Single mutations in a minibinder against a gamma-butyrobetaine hydroxylase-like domain

The target is the gamma-butyrobetaine hydroxylase-like N-terminal domain-containing protein from Caldilineaceae.

Target sequence: MTTNPGARPQEITINRAASVMRILWLDGHASEFPLRWLRANCPCATCREERRAATMAVADPLRLTATPPPSTEVMGAEFVGQYAIRLTWSDGHATGIFPFAALRACCPCSTCNPEGMPSLVID

Starting binder sequence: ELKLIEKILNGNGMYFRFEDGNVIFSISFRFGLIVLIVEDDDDFTAYIFYSEEEFDEFFDNYPEDLKEIKKIVKEILKLQ

Predicted structure:
Amino acid sequence: MTTNPGARPQEITINRAASVMRILWLDGHASEFPLRWLRANCPCATCREERRAATMAVADPLRLTATPPPSTEVMGAEFVGQYAIRLTWSDGHATGIFPFAALRACCPCSTCNPEGMPSLVID
Amino acid sequence: ELKLIEKILNGNGMYFRFEDGNVIFSISFRFGLIVLIVEDDDDFTAYIFYSEEEFDEFFDNYPEDLKEIKKIVKEILKLQ
Repeated sequence: MTTNPGARPQEITINRAASVMRILWLDGHASEFPLRWLRANCPCATCREERRAATMAVADPLRLTATPPPSTEVMGAEFVGQYAIRLTWSDGHATGIFPFAALRACCPCSTCNPEGMPSLVID
Repeated sequence: ELKLIEKILNGNGMYFRFEDGNVIFSISFRFGLIVLIVEDDDDFTAYIFYSEEEFDEFFDNYPEDLKEIKKIVKEILKLQ
């Protein structure tokens, strides 16, 4: 169990019109994550493998993509223990578990990550 | 009018869902957390309480309909 209040959520808002998830942390810091970033960085094994495969596909310029973009609309959210949140997307994808410590480390604000949106790394 | 529309009690915790017009209130007690979710057409907001004291204090500062939810939940908890 983490005791770091900067990685423990006090309030989580998913704003559908703005397409963002906002987390207010217990230390008073606030993070805002675009839903498209969350979907693109889904940490489940299937999505991680798809990203690895896409890296190899970029090295083959003759390969055509047939896969439609994943959904970025969130239909639900569920806590996993006290340290993660699972998101359910409108396309039925629900296997991504986002640890709060990893999300806090990736906070995209200019103070936390001045180079902008980092990749989510669970490992 | 506030209506209880779902109640789930199992070994993983407790979950209650209320409806009042176009607003849905969900309360869960799992993993040592109390999570209140308030959802309407535009937003989904989860408030996380790490103790019953924090949960009680939240409702002291909020509208009367939320106090009714608190009352119902506390009555259910007494019966455990």

All structures and effects described here are computed predictions, and none has been confirmed by experiment.

1. The first mutation is R30A, and its predicted effect is to leave the binder's hold on the target neither tighter nor looser. Position 30 lies in the binder's third strand, where neither arginine nor alanine makes lasting contact with the target. A hydrogen bond between binder T45 and target T13 also disappears, at no evident cost. The starting design remains the parent sequence.

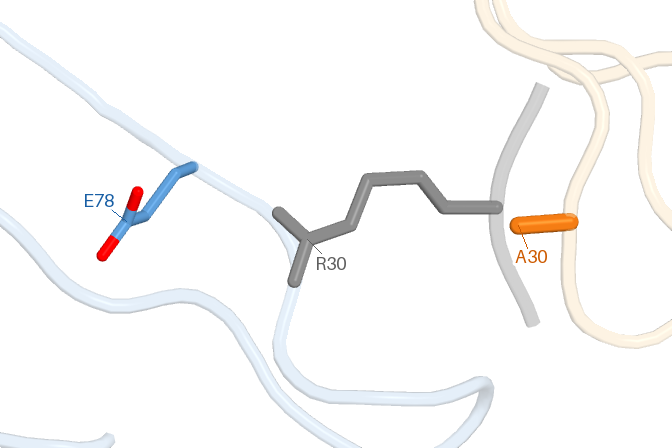
R30A is shown with target E78, with the old side chain in gray, the new one in orange and the target in blue. Each close-up shows one of several predicted models, with close polar atoms joined by dashes; the text counts only contacts that most of the models share.

2. With E39Q, predicted binding stays about where it was. E39, in the binder's fourth strand, forms a salt bridge with target R16, whereas the neutral glutamine only grazes R16 and M75. The charge pair therefore seems to contribute little, perhaps because water competes for both partners. The parent sequence is unchanged.

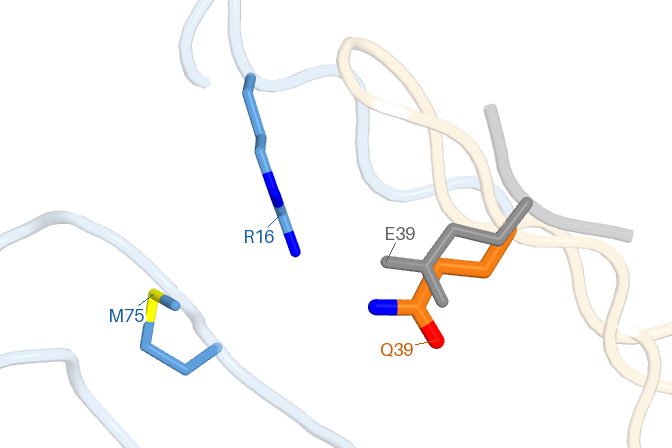
E39Q is shown with target R16 and M75.

3. The A46L form is predicted to perform better than the parent sequence. Position 46 sits in the binder's fifth strand, which pairs with a target strand through backbone hydrogen bonds. Alanine supplies only the backbone bond to target I12. Leucine keeps it and adds side-chain contact with target I12, A77 and F79, probably filling a hydrophobic space that a methyl group leaves open. Nearby, binder F44 gains contact with target R16 and V74, and binder D43 trades its hydrogen bond to target N15 for simple contact. A46L is carried forward into the parent sequence.

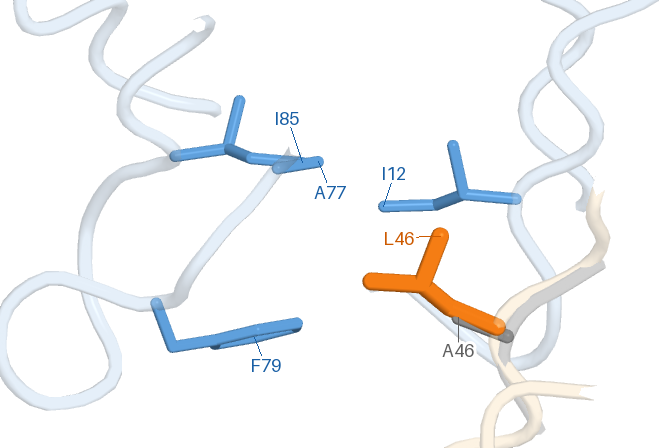
A46L is shown with target I12, A77, F79 and I85.

4. In the F31S mutant, the modelled interaction is greatly weakened. F31, in a binder loop, rests against target F79, V80 and G81 and makes a backbone hydrogen bond to Q82. Serine preserves that bond and the G81 contact but reaches neither F79 nor V80, and binder L46 loses touch with target I12. A small polar side chain apparently cannot cover this nonpolar surface as a ring does. F31 is retained.

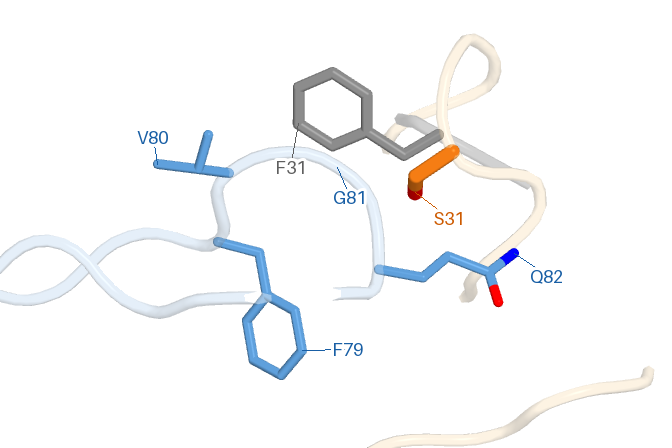
F31S is shown with target F79, V80, G81 and Q82.

5. The mutation D42Y makes the predicted hold neither tighter nor looser. This binder loop residue meets target R16 through a hydrogen bond between the two backbones, which tyrosine forms just as aspartate does. The ring finds no partner of its own, suggesting that the side chain matters little here. The parent sequence keeps D42.

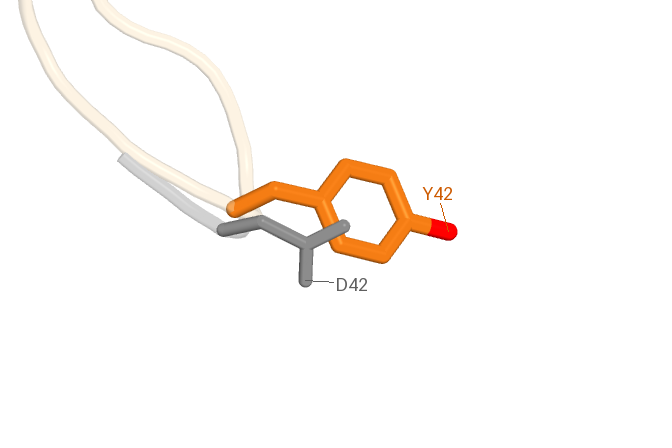
D42Y is shown with no target residue close enough to be drawn.

6. If D43N is introduced, computed binding holds steady. At the start of the binder's fifth strand, aspartate lies against target N15, while asparagine lies against T13 instead. Binder F44 also loses its contact with target R16. Both target neighbours of position 43 are polar and uncharged, which may be why the negative charge is dispensable. The mutation is not adopted.

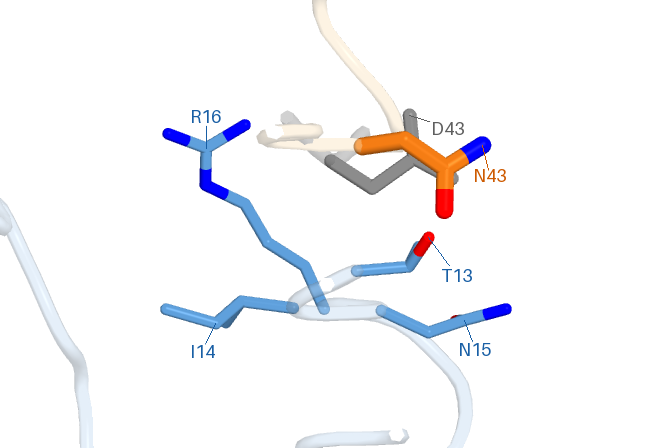
D43N is shown with target T13, I14, N15 and R16.

7. The I48M form is expected to bind less well than the parent sequence. I48, in the fifth strand, touches target P9, Q10, E11, I12 and F79, and its backbone bonds to that of Q10. Methionine keeps the bond but loses E11 and I12. Elsewhere, binder T45 gains contact with target T13 and binder F31 loses target V80. A flexible, unbranched side chain may brace this part of the strand less well than isoleucine. I48 stays.

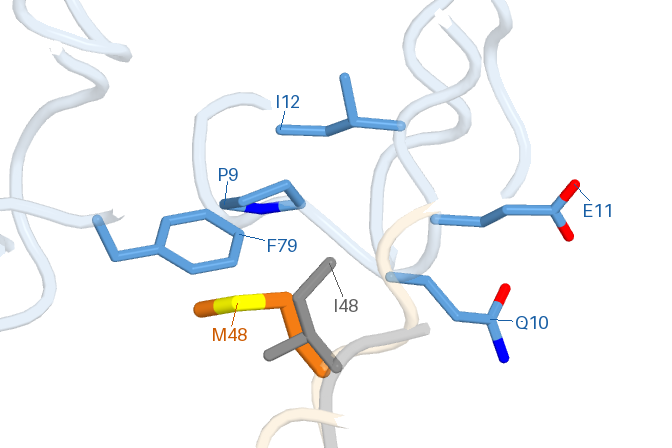
I48M is shown with target P9, Q10, E11, I12 and F79.

8. L46S weakens the predicted interaction. Serine maintains the backbone bond to target I12 but gives up leucine's side-chain contacts with I12, A77 and F79, and binder F44 loses contact with target M75. This supports the inference that the benefit of leucine comes from burying nonpolar surface, which a short hydroxyl-bearing side chain does poorly. L46 is retained.

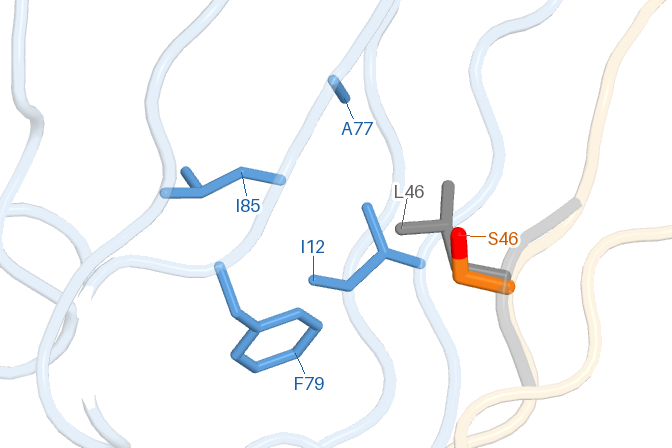
L46S is shown with target I12, A77, F79 and I85.

9. For E1G, the modelled hold on the target is essentially unchanged. The binder's first residue has no persistent contact with the target as either glutamate or glycine. The contact between binder F44 and target R16 drops out again without apparent penalty. The parent sequence stays the same.

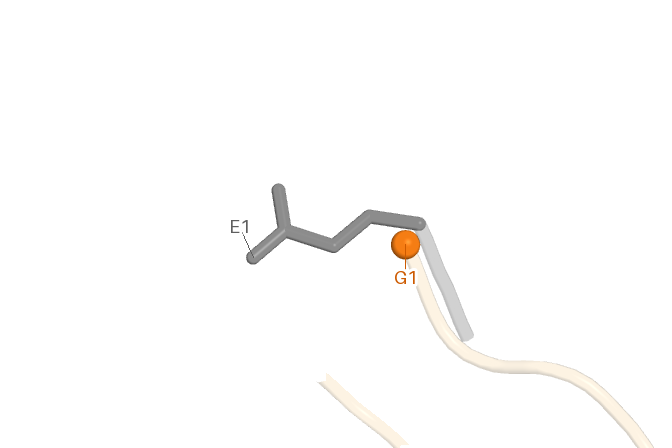
E1G is shown with no target residue near enough to appear.

10. With I48L, predicted binding goes down. Like methionine, leucine keeps the backbone bond to target Q10 and the contacts with P9, Q10 and F79 while losing E11 and I12. Binder T45 again gains target T13, and binder F31 again loses target V80. Because leucine and isoleucine are equal in size and similarly hydrophobic, shape is the likely cause. Isoleucine branches at the beta carbon, next to the backbone, a geometry that suits strands, whereas leucine branches one carbon further out. I48 is kept.

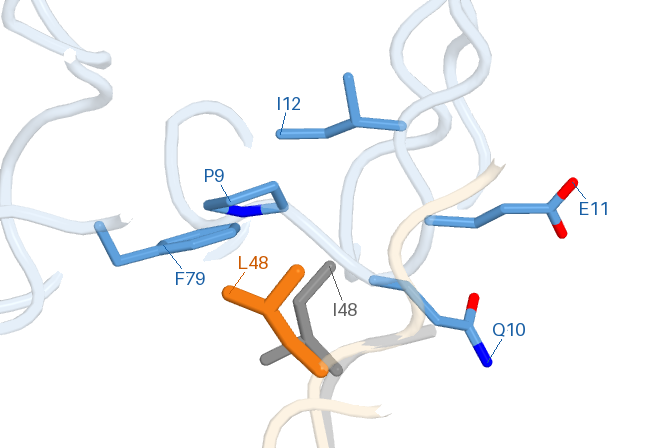
I48L is shown with target P9, Q10, E11, I12 and F79.

11. The F31W form is predicted to perform on a par with the parent sequence. Tryptophan no longer touches target V80, but it preserves the contacts with F79 and G81 and the backbone hydrogen bond to Q82. Taken with the serine mutant, this suggests that the loop needs a large side chain able to reach target F79, and that either ring serves. The parent sequence keeps F31.

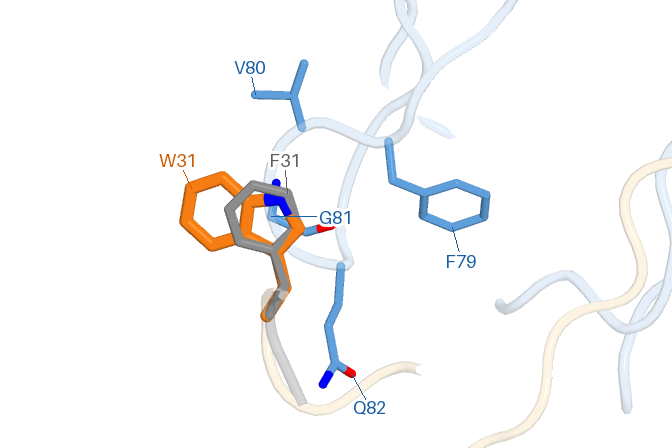
F31W is shown with target F79, V80, G81 and Q82.

12. In the V35F mutant, the computed interaction is weakened. V35, in the binder's fourth strand, sits against target F79. Phenylalanine extends to Q82 as well, and binder L46 gains contact with target I85. However, binder F31 loses both its contact with target V80 and its backbone bond to Q82, while binder L33 loses target F79. The larger ring probably crowds neighbours that were already well placed. V35 is retained.

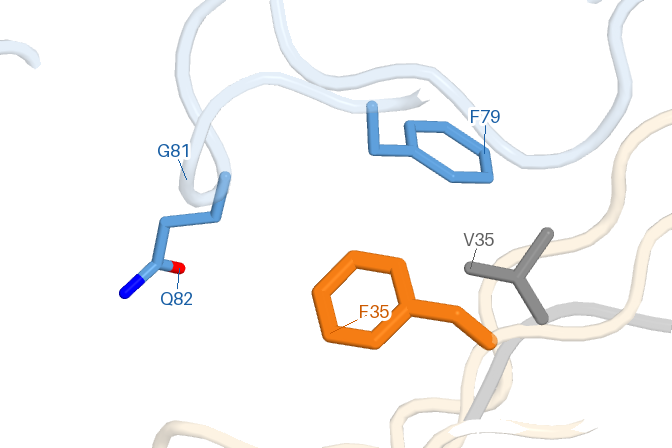
V35F is shown with target F79, G81 and Q82.

13. The mutation L46V loosens the predicted hold. Valine still touches target I12 and bonds to its backbone, but falls short of A77 and F79. Binder F31 also loses target V80, and binder T45 loses its hydrogen bond to target T13. Since alanine, serine and valine all do worse than leucine, position 46 appears to need reach as well as hydrophobicity. L46 stays.

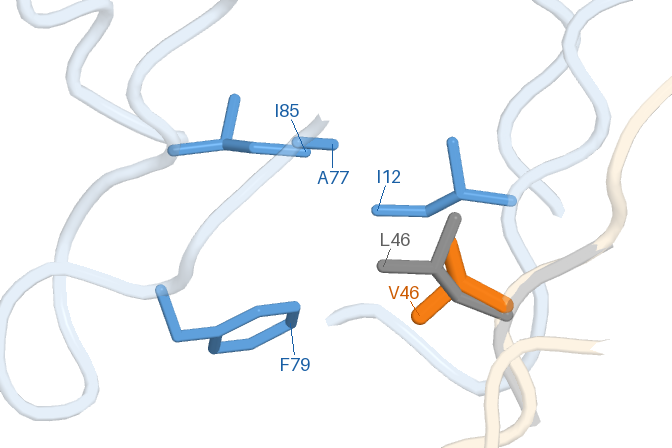
L46V is shown with target I12, A77, F79 and I85.

14. If D65T is introduced, predicted binding goes up. Position 65 lies in the binder's second helix, and neither aspartate nor threonine has a sustained contact with the target, so the contacts do not explain the gain. An indirect effect on the binder's own structure or charge is possible. D65T joins A46L in the parent sequence.

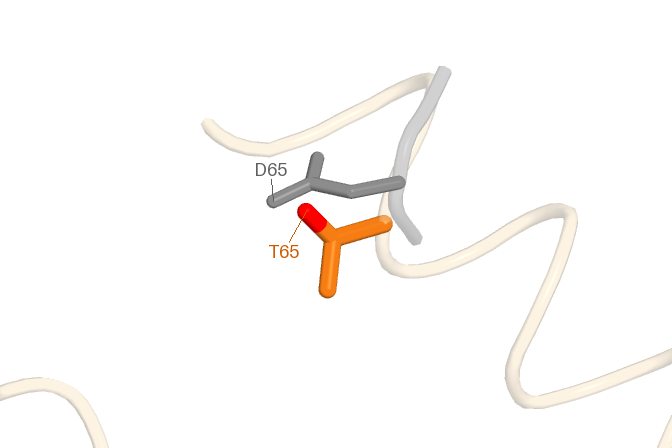
D65T is shown with no target residue within drawing range.

15. The I48V form is expected to bind about as well as the new parent sequence. Valine keeps the backbone bond to target Q10 and touches P9, Q10 and F79, but not E11 or I12. Methionine and leucine lose the same contacts and fare worse, so that loss alone is unlikely to explain their results. What valine shares with isoleucine is a nonpolar, beta-branched side chain. The parent sequence retains I48.

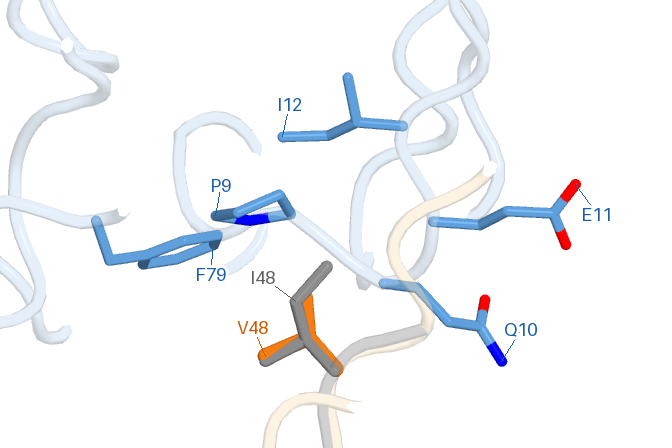
I48V is shown with target P9, Q10, E11, I12 and F79.

16. I48M, now made in the parent sequence that carries D65T, greatly weakens the modelled interaction. This time methionine reproduces the contacts of isoleucine with target P9, Q10, E11, I12 and F79, along with the backbone bond. The contacts thus offer no explanation, although the direction agrees with the earlier methionine mutant and with a preference for beta branching. The mutation is discarded.

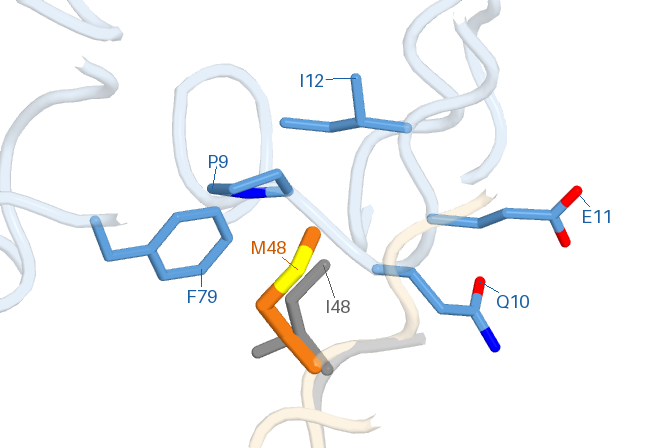
I48M in the D65T background is shown with target P9, Q10, E11, I12 and F79.

17. For I48T, the predicted hold is much looser. Threonine keeps the backbone pairing with target Q10 and the contact with F79, but replaces isoleucine's other close contacts with hydrogen bonds to the backbone of P9 and Q10. Threonine has nearly the shape of valine, so beta branching alone seems insufficient. The new bonds probably fail to repay the cost of removing water from a hydroxyl group beside F79. I48 is retained.

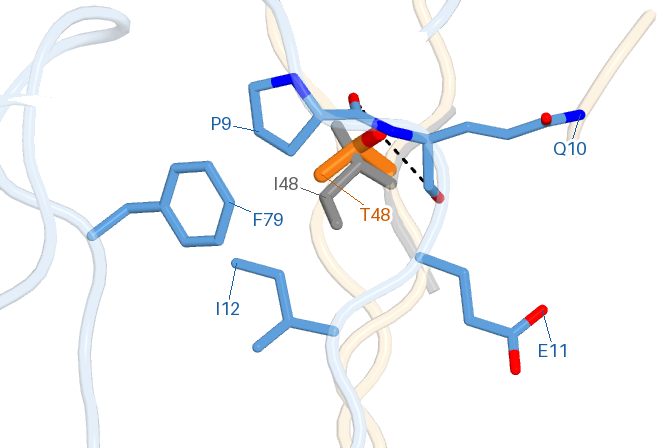
I48T is shown with target P9, Q10, E11, I12 and F79.

18. With I48N, computed binding falls sharply. Asparagine forms a hydrogen bond to the backbone of target P9 and keeps the Q10 pairing, but of isoleucine's nonpolar contacts only F79 survives. Binder F31 also loses target G81, and binder L33 loses target F79. Being polar and lacking a beta branch, asparagine has neither property that this position appears to favor. The parent sequence is unchanged.

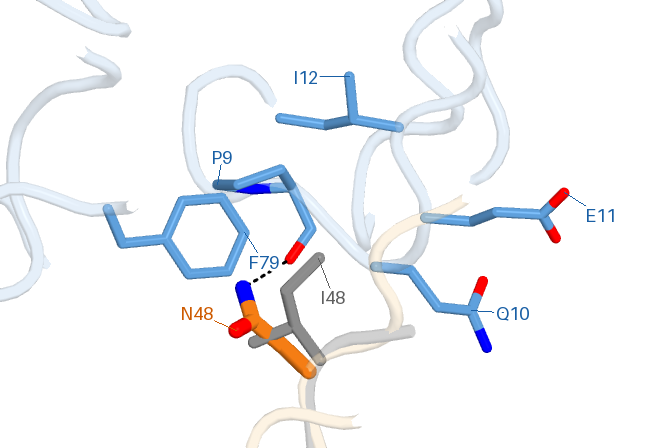
I48N is shown with target P9, Q10, E11, I12 and F79.

19. The Y47H form is predicted to match the parent sequence. Y47, in the fifth strand, lies against target E11, and histidine keeps this contact while adding a hydrogen bond to the same residue. Its side chain points away from the strand face that carries binder L46 and I48, so the new bond may merely replace one with water. The mutation is not carried forward.

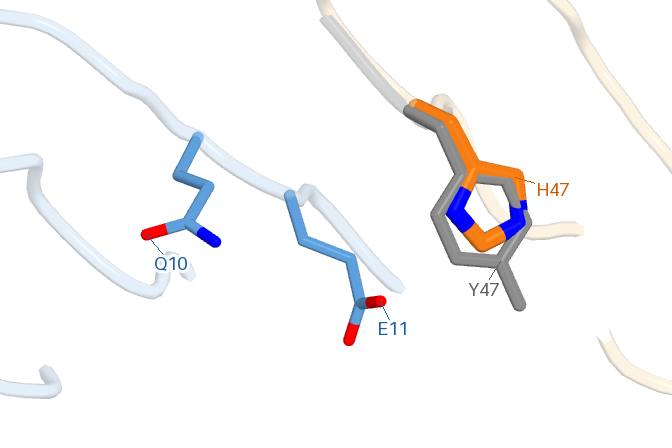
Y47H is shown with target Q10 and E11.

The best design overall is A46L+D65T. It is predicted to bind far better than the starting design, and its interface is modelled with confidence.

Final binder sequence: ELKLIEKILNGNGMYFRFEDGNVIFSISFRFGLIVLIVEDDDDFTLYIFYSEEEFDEFFDNYPETLKEIKKIVKEILKLQ

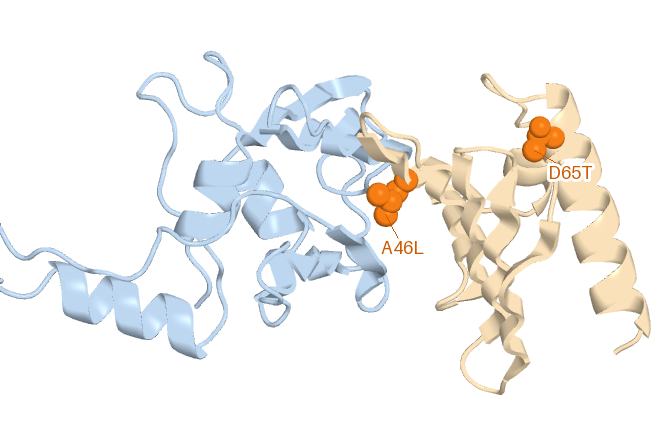
The final complex is shown with the target in pale blue, the binder in pale orange and the side chains of A46L+D65T as orange spheres.

The predictions favor a binder that lays a strand alongside the target's Q10 to N15 strand and covers the adjoining hydrophobic surface of I12, A77 and F79. Backbone hydrogen bonds from binder positions 42, 44, 46 and 48 to target R16, I14, I12 and Q10, respectively, set the register. Position 46 does best with a nonpolar side chain long enough to reach target A77 and F79, as leucine is. Position 48 favors one that is both nonpolar and beta-branched, either isoleucine or valine. Position 31 favors an aromatic ring beside the target's F79 to Q82 segment, and position 35 does better with compact valine than with phenylalanine. Binder L33, F44, T45 and Y50 also line the interface, but their preferences are untested. Threonine at position 65 is favored for reasons the contacts do not reveal.

The same predictions argue against short side chains at binder positions 31 and 46, added bulk at 35, and polar residues, leucine or methionine at 48. The substitutions tried at 39, 42, 43 and 47 make little difference, even when they remove a salt bridge or add a hydrogen bond. In these models, the target chiefly rewards well-fitted nonpolar side chains around I12 and F79.